# Side-chain substitutions in a nanobody against LpoB

The site on the target, penicillin-binding protein activator LpoB from the PVC group, posed a mixed chemical problem. Arginines and an aspartate lay close to valines, alanines and aromatic rings, so a binder had to accommodate charged groups while covering nonpolar surface. All structures and outcomes here were computed, with effects on binding predicted from modelled interfaces rather than measured.

Target sequence: MNRFRPLGFVLSLMLMPFLWVSCRSPEPPRSGYVPAEEEGAMTIALDDHDYDLAVAGITRELFTRGLPKDYTVVLGPVDTRESPYDVRVRQIQKSLQVALNKEGTLHFMTAVDAMAGNSAVEEIYKLIQFNWMNSNPIDVEDMQTFGRLLRVNGILFGRVSSLERELPGRMREITYRFVWELSNTDTGLLEISHEEKIRKNVRVR

Starting nanobody, the first running best: EVQLVESGGGLVQAGGSLRLSCVASGIDISGDELAWYRQPPGNERDWVATISGVFTDYADSVKGRFTVSRDNAKNTLYLQMNSLEPEDTATYYCWDERSFIWGQGTLVTVSS

Modelled complex:
Amino acid sequence: MNRFRPLGFVLSLMLMPFLWVSCRSPEPPRSGYVPAEEEGAMTIALDDHDYDLAVAGITRELFTRGLPKDYTVVLGPVDTRESPYDVRVRQIQKSLQVALNKEGTLHFMTAVDAMAGNSAVEEIYKLIQFNWMNSNPIDVEDMQTFGRLLRVNGILFGRVSSLERELPGRMREITYRFVWELSNTDTGLLEISHEEKIRKNVRVR
Amino acid sequence: EVQLVESGGGLVQAGGSLRLSCVASGIDISGDELAWYRQPPGNERDWVATISGVFTDYADSVKGRFTVSRDNAKNTLYLQMNSLEPEDTATYYCWDERSFIWGQGTLVTVSS
């Protein structure tokens, strides 16, 4: 699994304008983030509030879908390789934990916490993770085995990408796109798909 | 042949310090989200600390006592553990979020 990190991010304060200008593509329409309120324009990093926004839509979908009572969701793989900027999966886990436990109608856990110390869970998770990360079909039998071992009803998958756009006034806009997919562990079918966009604006020097 | 190998565990008296290392081979972990977990005897594996880019975060039970860091040139993740307490006794594991790989663990025993 390769993390995509453009050289421009490491050199953001000095060299990013050249890489940024030469490699940018158009972004899709913005979908609900508010810009940085202060000198946050000096950072392109997602902050804690951004992660809460990134999971808000999918948690709303989960609560409104009419899932069975006591439905248990495990956070599965989150593929961040298409974001050249840091995406903190641990913070995603925290934001989901808070949001999904709020109403008490759903149960939430993370696969990394659940599989620790259990080799059978680790083995099946590696198969699921490998196929998800490579955009391969996941065998329904593997989903069913995973669901039985963890006693979970759904796996929530995530994929994060980002695009940059140059704006007037030496500003850059970075759009982080979060794609969420809930698959049923018994049927292997995709039940929910949701996209959330988070925009950050930063002044280029 | 991709692996993470922890070292630096051992027996230490309460109040003491240890530094754990996690060396990666077969992959480059620079820039990855990396974490330390620990498994106390007879208990589940608990999150301890995470480092990602410039961000670090810690479990409440270790804040102020433990420091996570990395040396990308050595492809190594560190955990500096100070003011150790008996409840810190556990096997400590490193974790690479990008590759979903655990290390083998290193045992830390803190005696009163």
């Amino acid at each position: 699994m390769n993390r995509f990190r453009p050289l421009g991010f490491v050199l953001s304060l000095m060299l990013m304008p050249f890489l940024w200008v030469s490699c940018r593509s158009p972004e899709p329409p913005r979908s609900g983030y508010v810009p940085a309120e202060e000198e946050g324009a000096m950072t392109i990093a997602l902050d804690d509030h951004d992660y809460d926004l990134a999971v808000a839509g999918i948690t709303r979908e989960l609560f409104t879908r009419g899932l069975p009572k006591d439905y248990t969701v495990v956070l599965g793989p989150v593929d961040t390789r298409e974001s050249p900027y840091d995406v903190r999966v641990r913070q995603i886990q925290k934001s989901l934990q808070v949001a999904l436990n709020k109403e008490g109608t759903l149960h939430f856990m993370t696969a990394v916490d659940a599989m620790a110390g259990n080799s059978a869970v680790e083995e099946i998770y590696k198969l699921i993770q490998f196929n998800w990360m490579n955009s391969n079909p996941i065998d329904v039998e593997d989903m069913q085995t995973f669901g039985r071992l963890l006693r979970v009803n759904g796996i929530l998958f995530g994929r994060v990408s980002s695009l940059e756009r140059e704006l007037p006034g030496r500003m850059r806009e970075i759009t982080y796109r979060f794609v969420w997919e809930l698959s049923n562990t018994d049927t292997g079918l995709l039940e929910i798909s949701h996209e959330e966009k988070i925009r950050k604006n930063v002044r280029v020097r | 042949e991709v692996q993470l190998v922890e070292s630096g565990g051992g027996l230490v008296q309460a109040g003491g310090s240890l530094r754990l290392s996690c060396v990666a081979s077969g992959i480059d972990i620079s820039g990855d989200e990396l974490a330390w977990y620990r498994q106390p005897p007879g208990n589940e594996r608990d999150w301890v600390a995470t480092i990602s880019g410039v961000f670090t975060d810690y479990a409440d039970s270790v804040k102020g006592r433990f420091t996570v860091s990395r040396d990308n040139a050595k492809n190594t993740l560190y955990l500096q553990m100070n003011s150790l307490e008996p409840e810190d006794t556990a096997t400590y594991y490193c974790w690479d979020e990008r590759s979903f790989i655990w290390g083998q663990g290193t045992l830390v025993t803190v005696s009163s």

Residues are numbered sequentially along each chain, without an antibody numbering scheme. Every substitution was made in the binder.

## Trial 1: E33D+E97F+S99A

Against the target, the E33D+E97F+S99A form was predicted to perform far worse than the running best. In the starting binder, E33 of CDR1 hydrogen-bonded to the backbone of target V89 and R90. In CDR3, E97 rested against target V89 and S99 grazed target Q129. The variant could not be placed reliably, and no single substitution could be blamed.

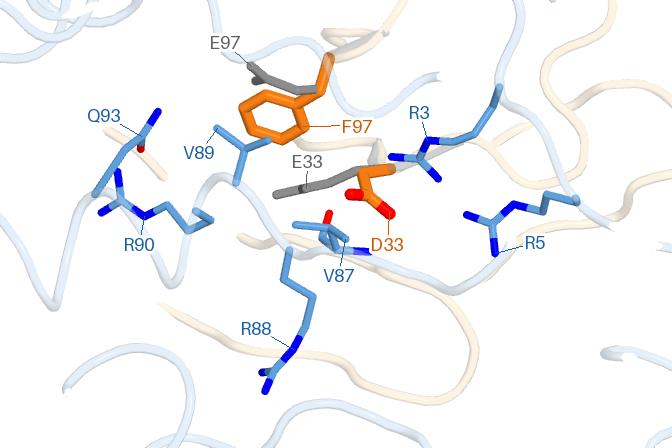
E33D and E97F overlaid on the earlier pose near target R88, V89 and R90, with old side chains gray, new ones orange and target residues blue. The close-ups each come from a single predicted structure, whose polar contacts are dashed; a bond that most other predictions lack is treated as absent in the text.

## Trial 2: R98N

Incorporating R98N was predicted to reduce affinity. The binder's CDR3 arginine had lain against target R3, whereas the shorter, neutral asparagine only brushed target T80 in a shifted pose. The old contact was apparently lost without an adequate replacement.

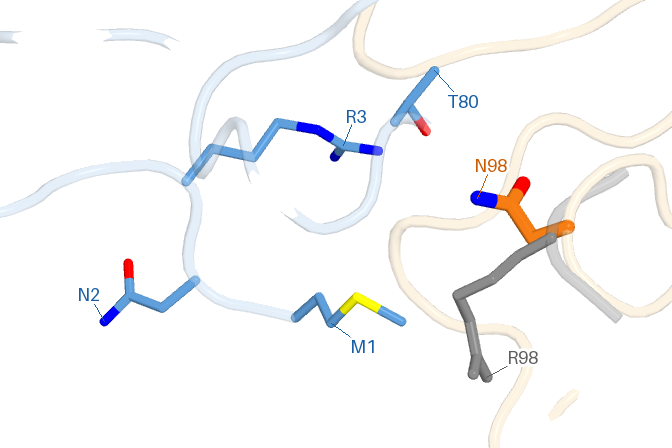
R98N with target M1, N2, R3 and T80.

## Trial 3: E33R

Carrying E33R, the binder was predicted to be greatly impaired in binding, and no dependable pose emerged. Glutamate can accept hydrogen bonds from backbone NH groups, which the arginine side chain cannot. Arginine would also bring positive charge beside target R88 and R90. The starting design remained the running best.

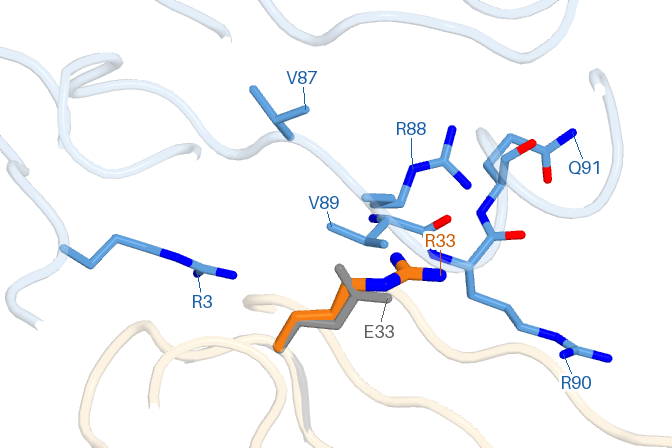
E33R overlaid on the earlier pose near target R88, V89 and R90.

## Trial 4: E97F+R98N+F100Q

The modelled complex between the target and the E97F+R98N+F100Q variant bound far more tightly than the running best, and this variant took its place.

The pose shifted. Binder F97 covered target V89 and R90, where glutamate had met only V89. Binder N98, in place of the arginine against target R3, formed a backbone-to-backbone hydrogen bond with target V78, hydrogen-bonded to T80 and touched V89. Binder F100 had leaned on target Y125 and Q129; Q100 kept Y125, reached G76 and A111, and hydrogen-bonded to Q93.

Elsewhere, binder E33 gained a salt bridge to target R88 and binder V2 met target F130, while binder D57 lost its salt bridge to target K94. Since R98N alone had been unfavorable, its effect evidently depended on its neighbors.

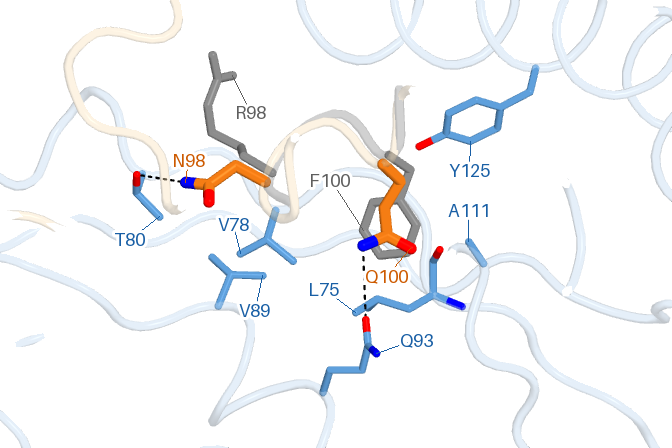
F100Q and R98N with target V78, T80, Q93 and Y125, the old binder overlaid on the new pose.

## Trial 5: E33D

The E33D substitution was predicted to leave the binder far less able to bind the target, with no trustworthy pose. Aspartate kept the charge but was one methylene shorter. It probably could not reach both target R88 and the backbone of V89 and R90 as glutamate had, so negative charge alone appeared insufficient.

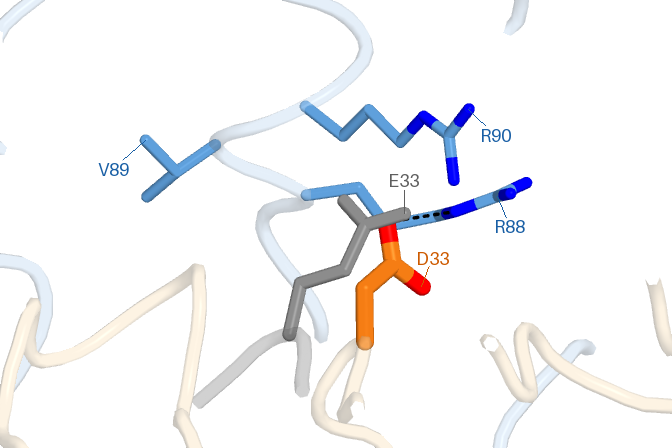
E33D with target R88, V89 and R90.

## Trial 6: E33M+F55I+S99T

Given E33M+F55I+S99T, the binder was expected to bind the target far worse. Methionine approximated the length of E33 but lacked its carboxylate. In CDR2, isoleucine replaced a ring that had lain against target R88. Threonine added a branch at binder S99, which touched target Q129 and hydrogen-bonded through its backbone to Y125. No reliable pose was found; the lost carboxylate was a plausible cause, though not an isolated one.

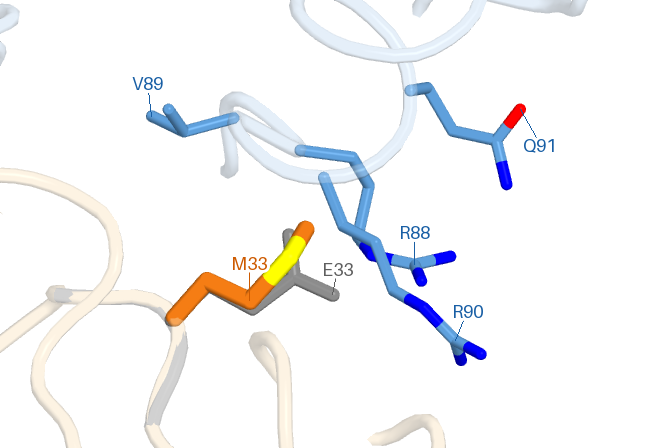
E33M overlaid on the earlier pose near target R88, V89, R90 and Q91.

## Trial 7: E33D+W95F+S99A

Against the target, the E33D+W95F+S99A form performed far worse than the running best in the prediction, and its placement was uncertain. W95F shrank the CDR3 ring resting on target A111 and V112, and S99A removed a hydroxyl near target Q129. Because E33D alone had produced a similar result, the trial said little about either.

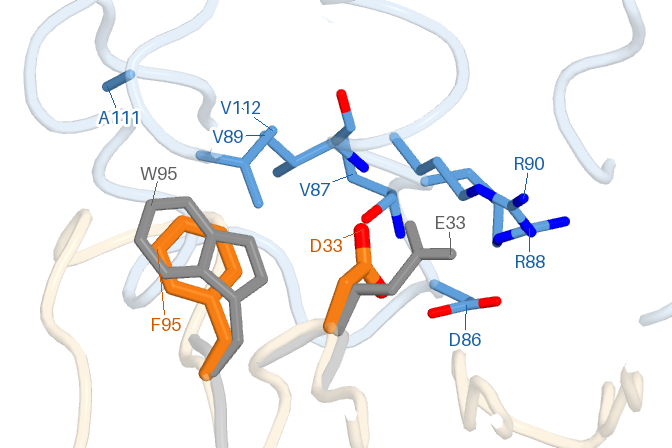
E33D and W95F overlaid on the earlier pose near target R88, V89, R90, A111 and V112.

## Trial 8: F97E

Incorporating F97E was predicted to reduce affinity sharply, and left no credible pose. This reversion isolated binder position 97 within the remodelled CDR3. Phenylalanine had covered target V89 and R90, and a carboxylate was presumably a poor partner for the valine, despite the arginine nearby.

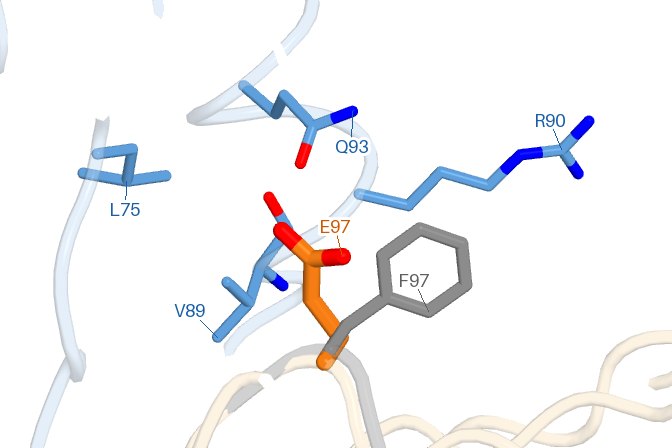
F97E overlaid on the earlier pose near target L75, V89, R90 and Q93.

## Trial 9: S52D+W95F+S99A

Carrying S52D+W95F+S99A, the binder was much impaired in predicted binding relative to the running best. Binder S52 in CDR2 had hydrogen-bonded to target D86, and aspartate put a like charge beside it. Binder F95 still met target A111 and V112, and A99 kept the backbone bond to target Y125 but lost the contact with Q129.

Binder E33 also lost its salt bridge to target R88, and framework W47 left target R90. New contacts from binder T50 to target R90 and binder W102 to target M115 did not compensate. Repulsion at D86 was the likeliest explanation, but S52D was not tested alone.

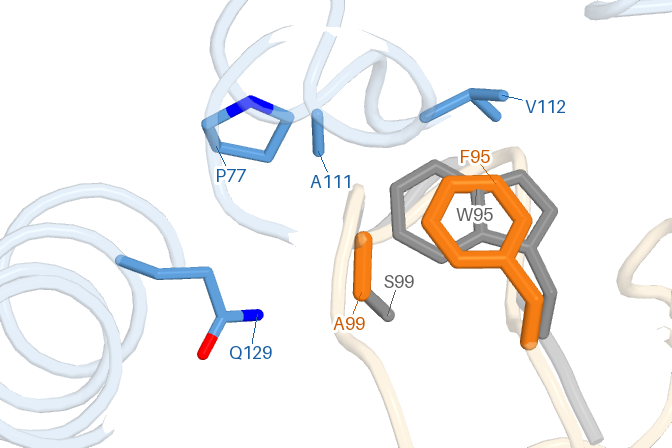
S99A and W95F with target P77, A111, V112 and Q129.

## Trial 10: T50P

The complex between the target and the T50P variant was predicted to bind far less tightly than the running best, and could not be modelled with confidence. Binder T50 in CDR2 had only skimmed target R88 and R90, so its contacts hardly explained the loss. Proline, which lacks a backbone NH, may have distorted the nanobody's own strand.

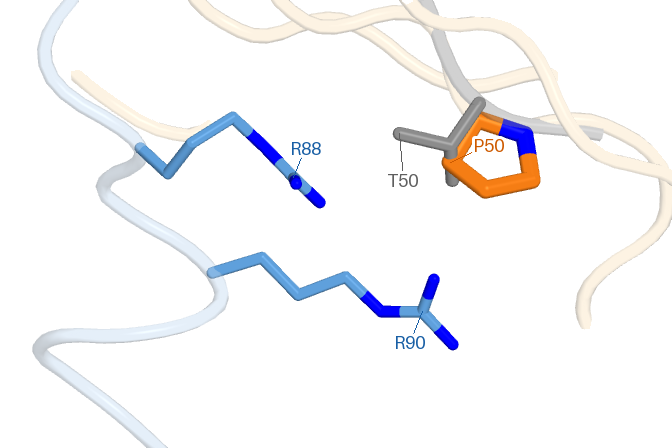
T50P overlaid on the earlier pose near target R88 and R90.

## Trial 11: E33D+S52D+S99A

The E33D+S52D+S99A variant was computed to be far less able to bind the target, again without a dependable pose. It combined the shortened carboxylate at binder position 33, an acid facing target D86 and the missing hydroxyl near target Q129. E33D alone could have accounted for the result. The trial 4 design remained the running best.

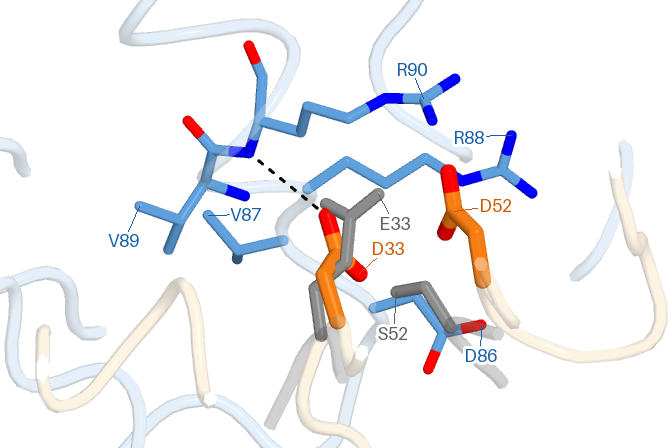
E33D and S52D with target D86, R88, V89 and R90.

## Trial 12: W95F

Given W95F alone, the binder was expected to bind the target better, and this variant became the running best. Phenylalanine met target A111 and V112 just as tryptophan had, so the contacts did not explain the gain. The smaller, wholly nonpolar ring may have fitted these small side chains more comfortably. The result also suggested that its companions had caused the losses in trials 7 and 9.

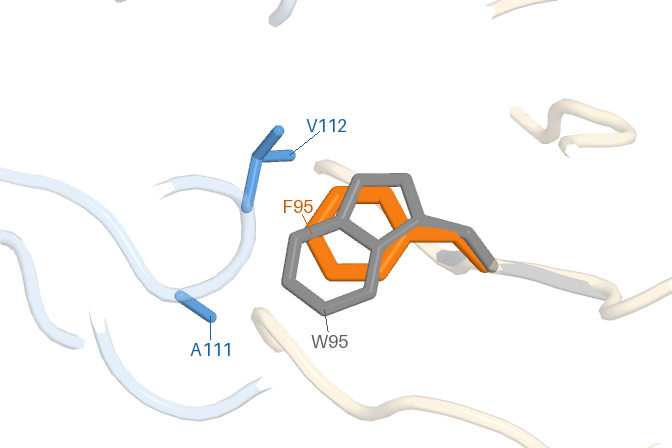
W95F with target A111 and V112.

## Trial 13: G31Q+S52G+F97Y

Against the target, the G31Q+S52G+F97Y form was predicted to perform on a par with the running best, and was not carried forward. Like the glycine before it, Q31 in CDR1 only grazed target T80, though it also brushed R81. Binder G52 gave up the hydrogen bond to target D86. Binder Y97 kept the ring's contacts with target V89, R90 and Q93 and added a hydrogen bond to R90. Either each substitution mattered little, or their effects cancelled.

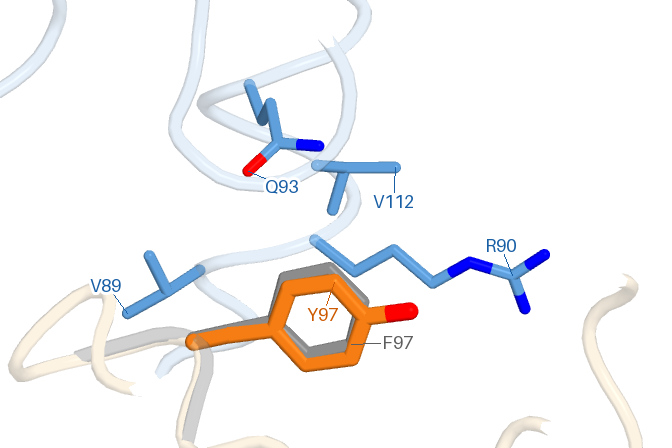
F97Y with target V89, R90, Q93 and V112.

## Trial 14: T50I+F97L+N98K

Incorporating T50I+F97L+N98K was predicted to reduce affinity greatly, and gave no reliable pose. Isoleucine removed the binder's hydroxyl near target R88 and R90, leucine replaced the flat ring over V89, R90 and Q93, and lysine replaced the asparagine bonded to V78 and T80. Their contributions could not be separated.

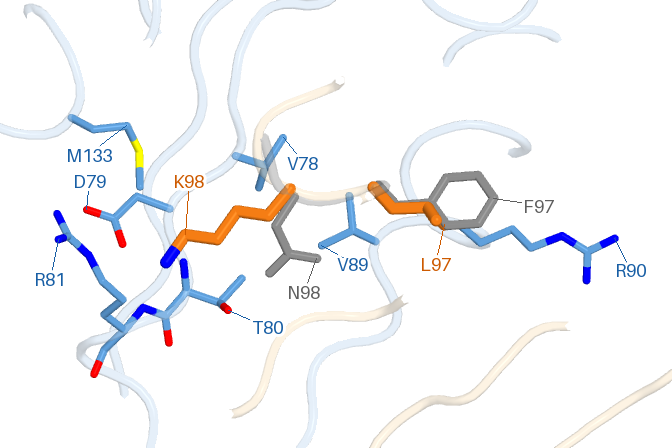
F97L and N98K overlaid on the earlier pose near target V78, T80, V89 and R90.

## Trial 15: E33W+F97I+Q100L

Carrying E33W+F97I+Q100L, the binder was predicted to be severely impaired in binding, with no convincing placement. Tryptophan removed the carboxylate facing target R88, and isoleucine removed the ring over target V89. Leucine could not reproduce the hydrogen bonds that binder Q100 now made to target Q93 and the A111 backbone. Any of these could have contributed.

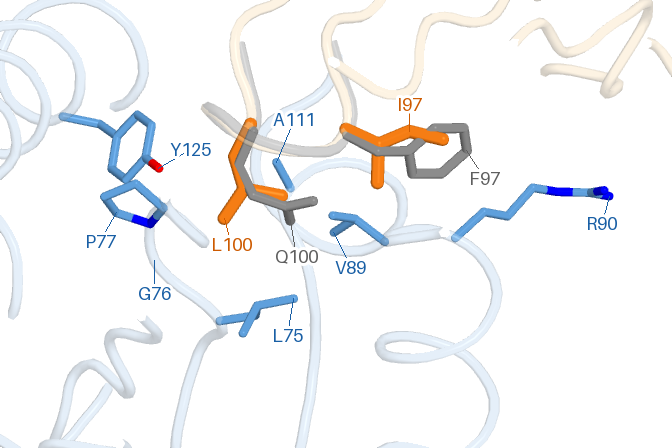
Q100L and F97I overlaid on the earlier pose near target L75, V89, R90, A111 and Y125.

## The best design and what the target favored

The best design overall came from trial 12 and carried W95F+E97F+R98N+F100Q. Its interface was modelled with confidence, and it was predicted to bind far better than the starting nanobody.

Final sequence: EVQLVESGGGLVQAGGSLRLSCVASGIDISGDELAWYRQPPGNERDWVATISGVFTDYADSVKGRFTVSRDNAKNTLYLQMNSLEPEDTATYYCFDFNSQIWGQGTLVTVSS

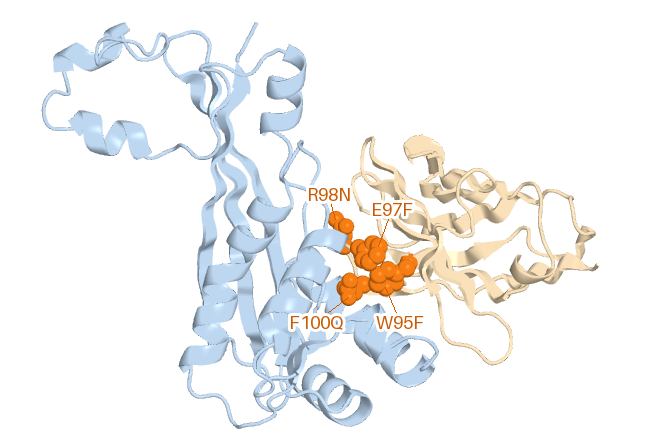
The final complex, with the target pale blue, the binder pale orange and side chains that differ from the start as orange spheres.

The predictions favored glutamate at binder position 33, with the reach and charge to engage target R88 and the backbone of V89 and R90. They favored an aromatic ring at 97 over target V89 and R90, with tyrosine tolerated in the one combination tried, and phenylalanine over tryptophan at 95 against target A111 and V112. Alongside F97, the neutral amides N98 and Q100 supplied hydrogen bonds to target V78, T80, Q93 and A111, although their separate benefits were not established. Binder framework residues Y37, R45, W47 and W102, never varied, covered target R90, V112 and A116.

The predictions argued against replacing E33, even with aspartate, against returning glutamate to 97 in the remodelled loop, and against proline at 50. On evidence from combinations only, they also disfavored aliphatic side chains at 97 and an acid at 52 facing target D86.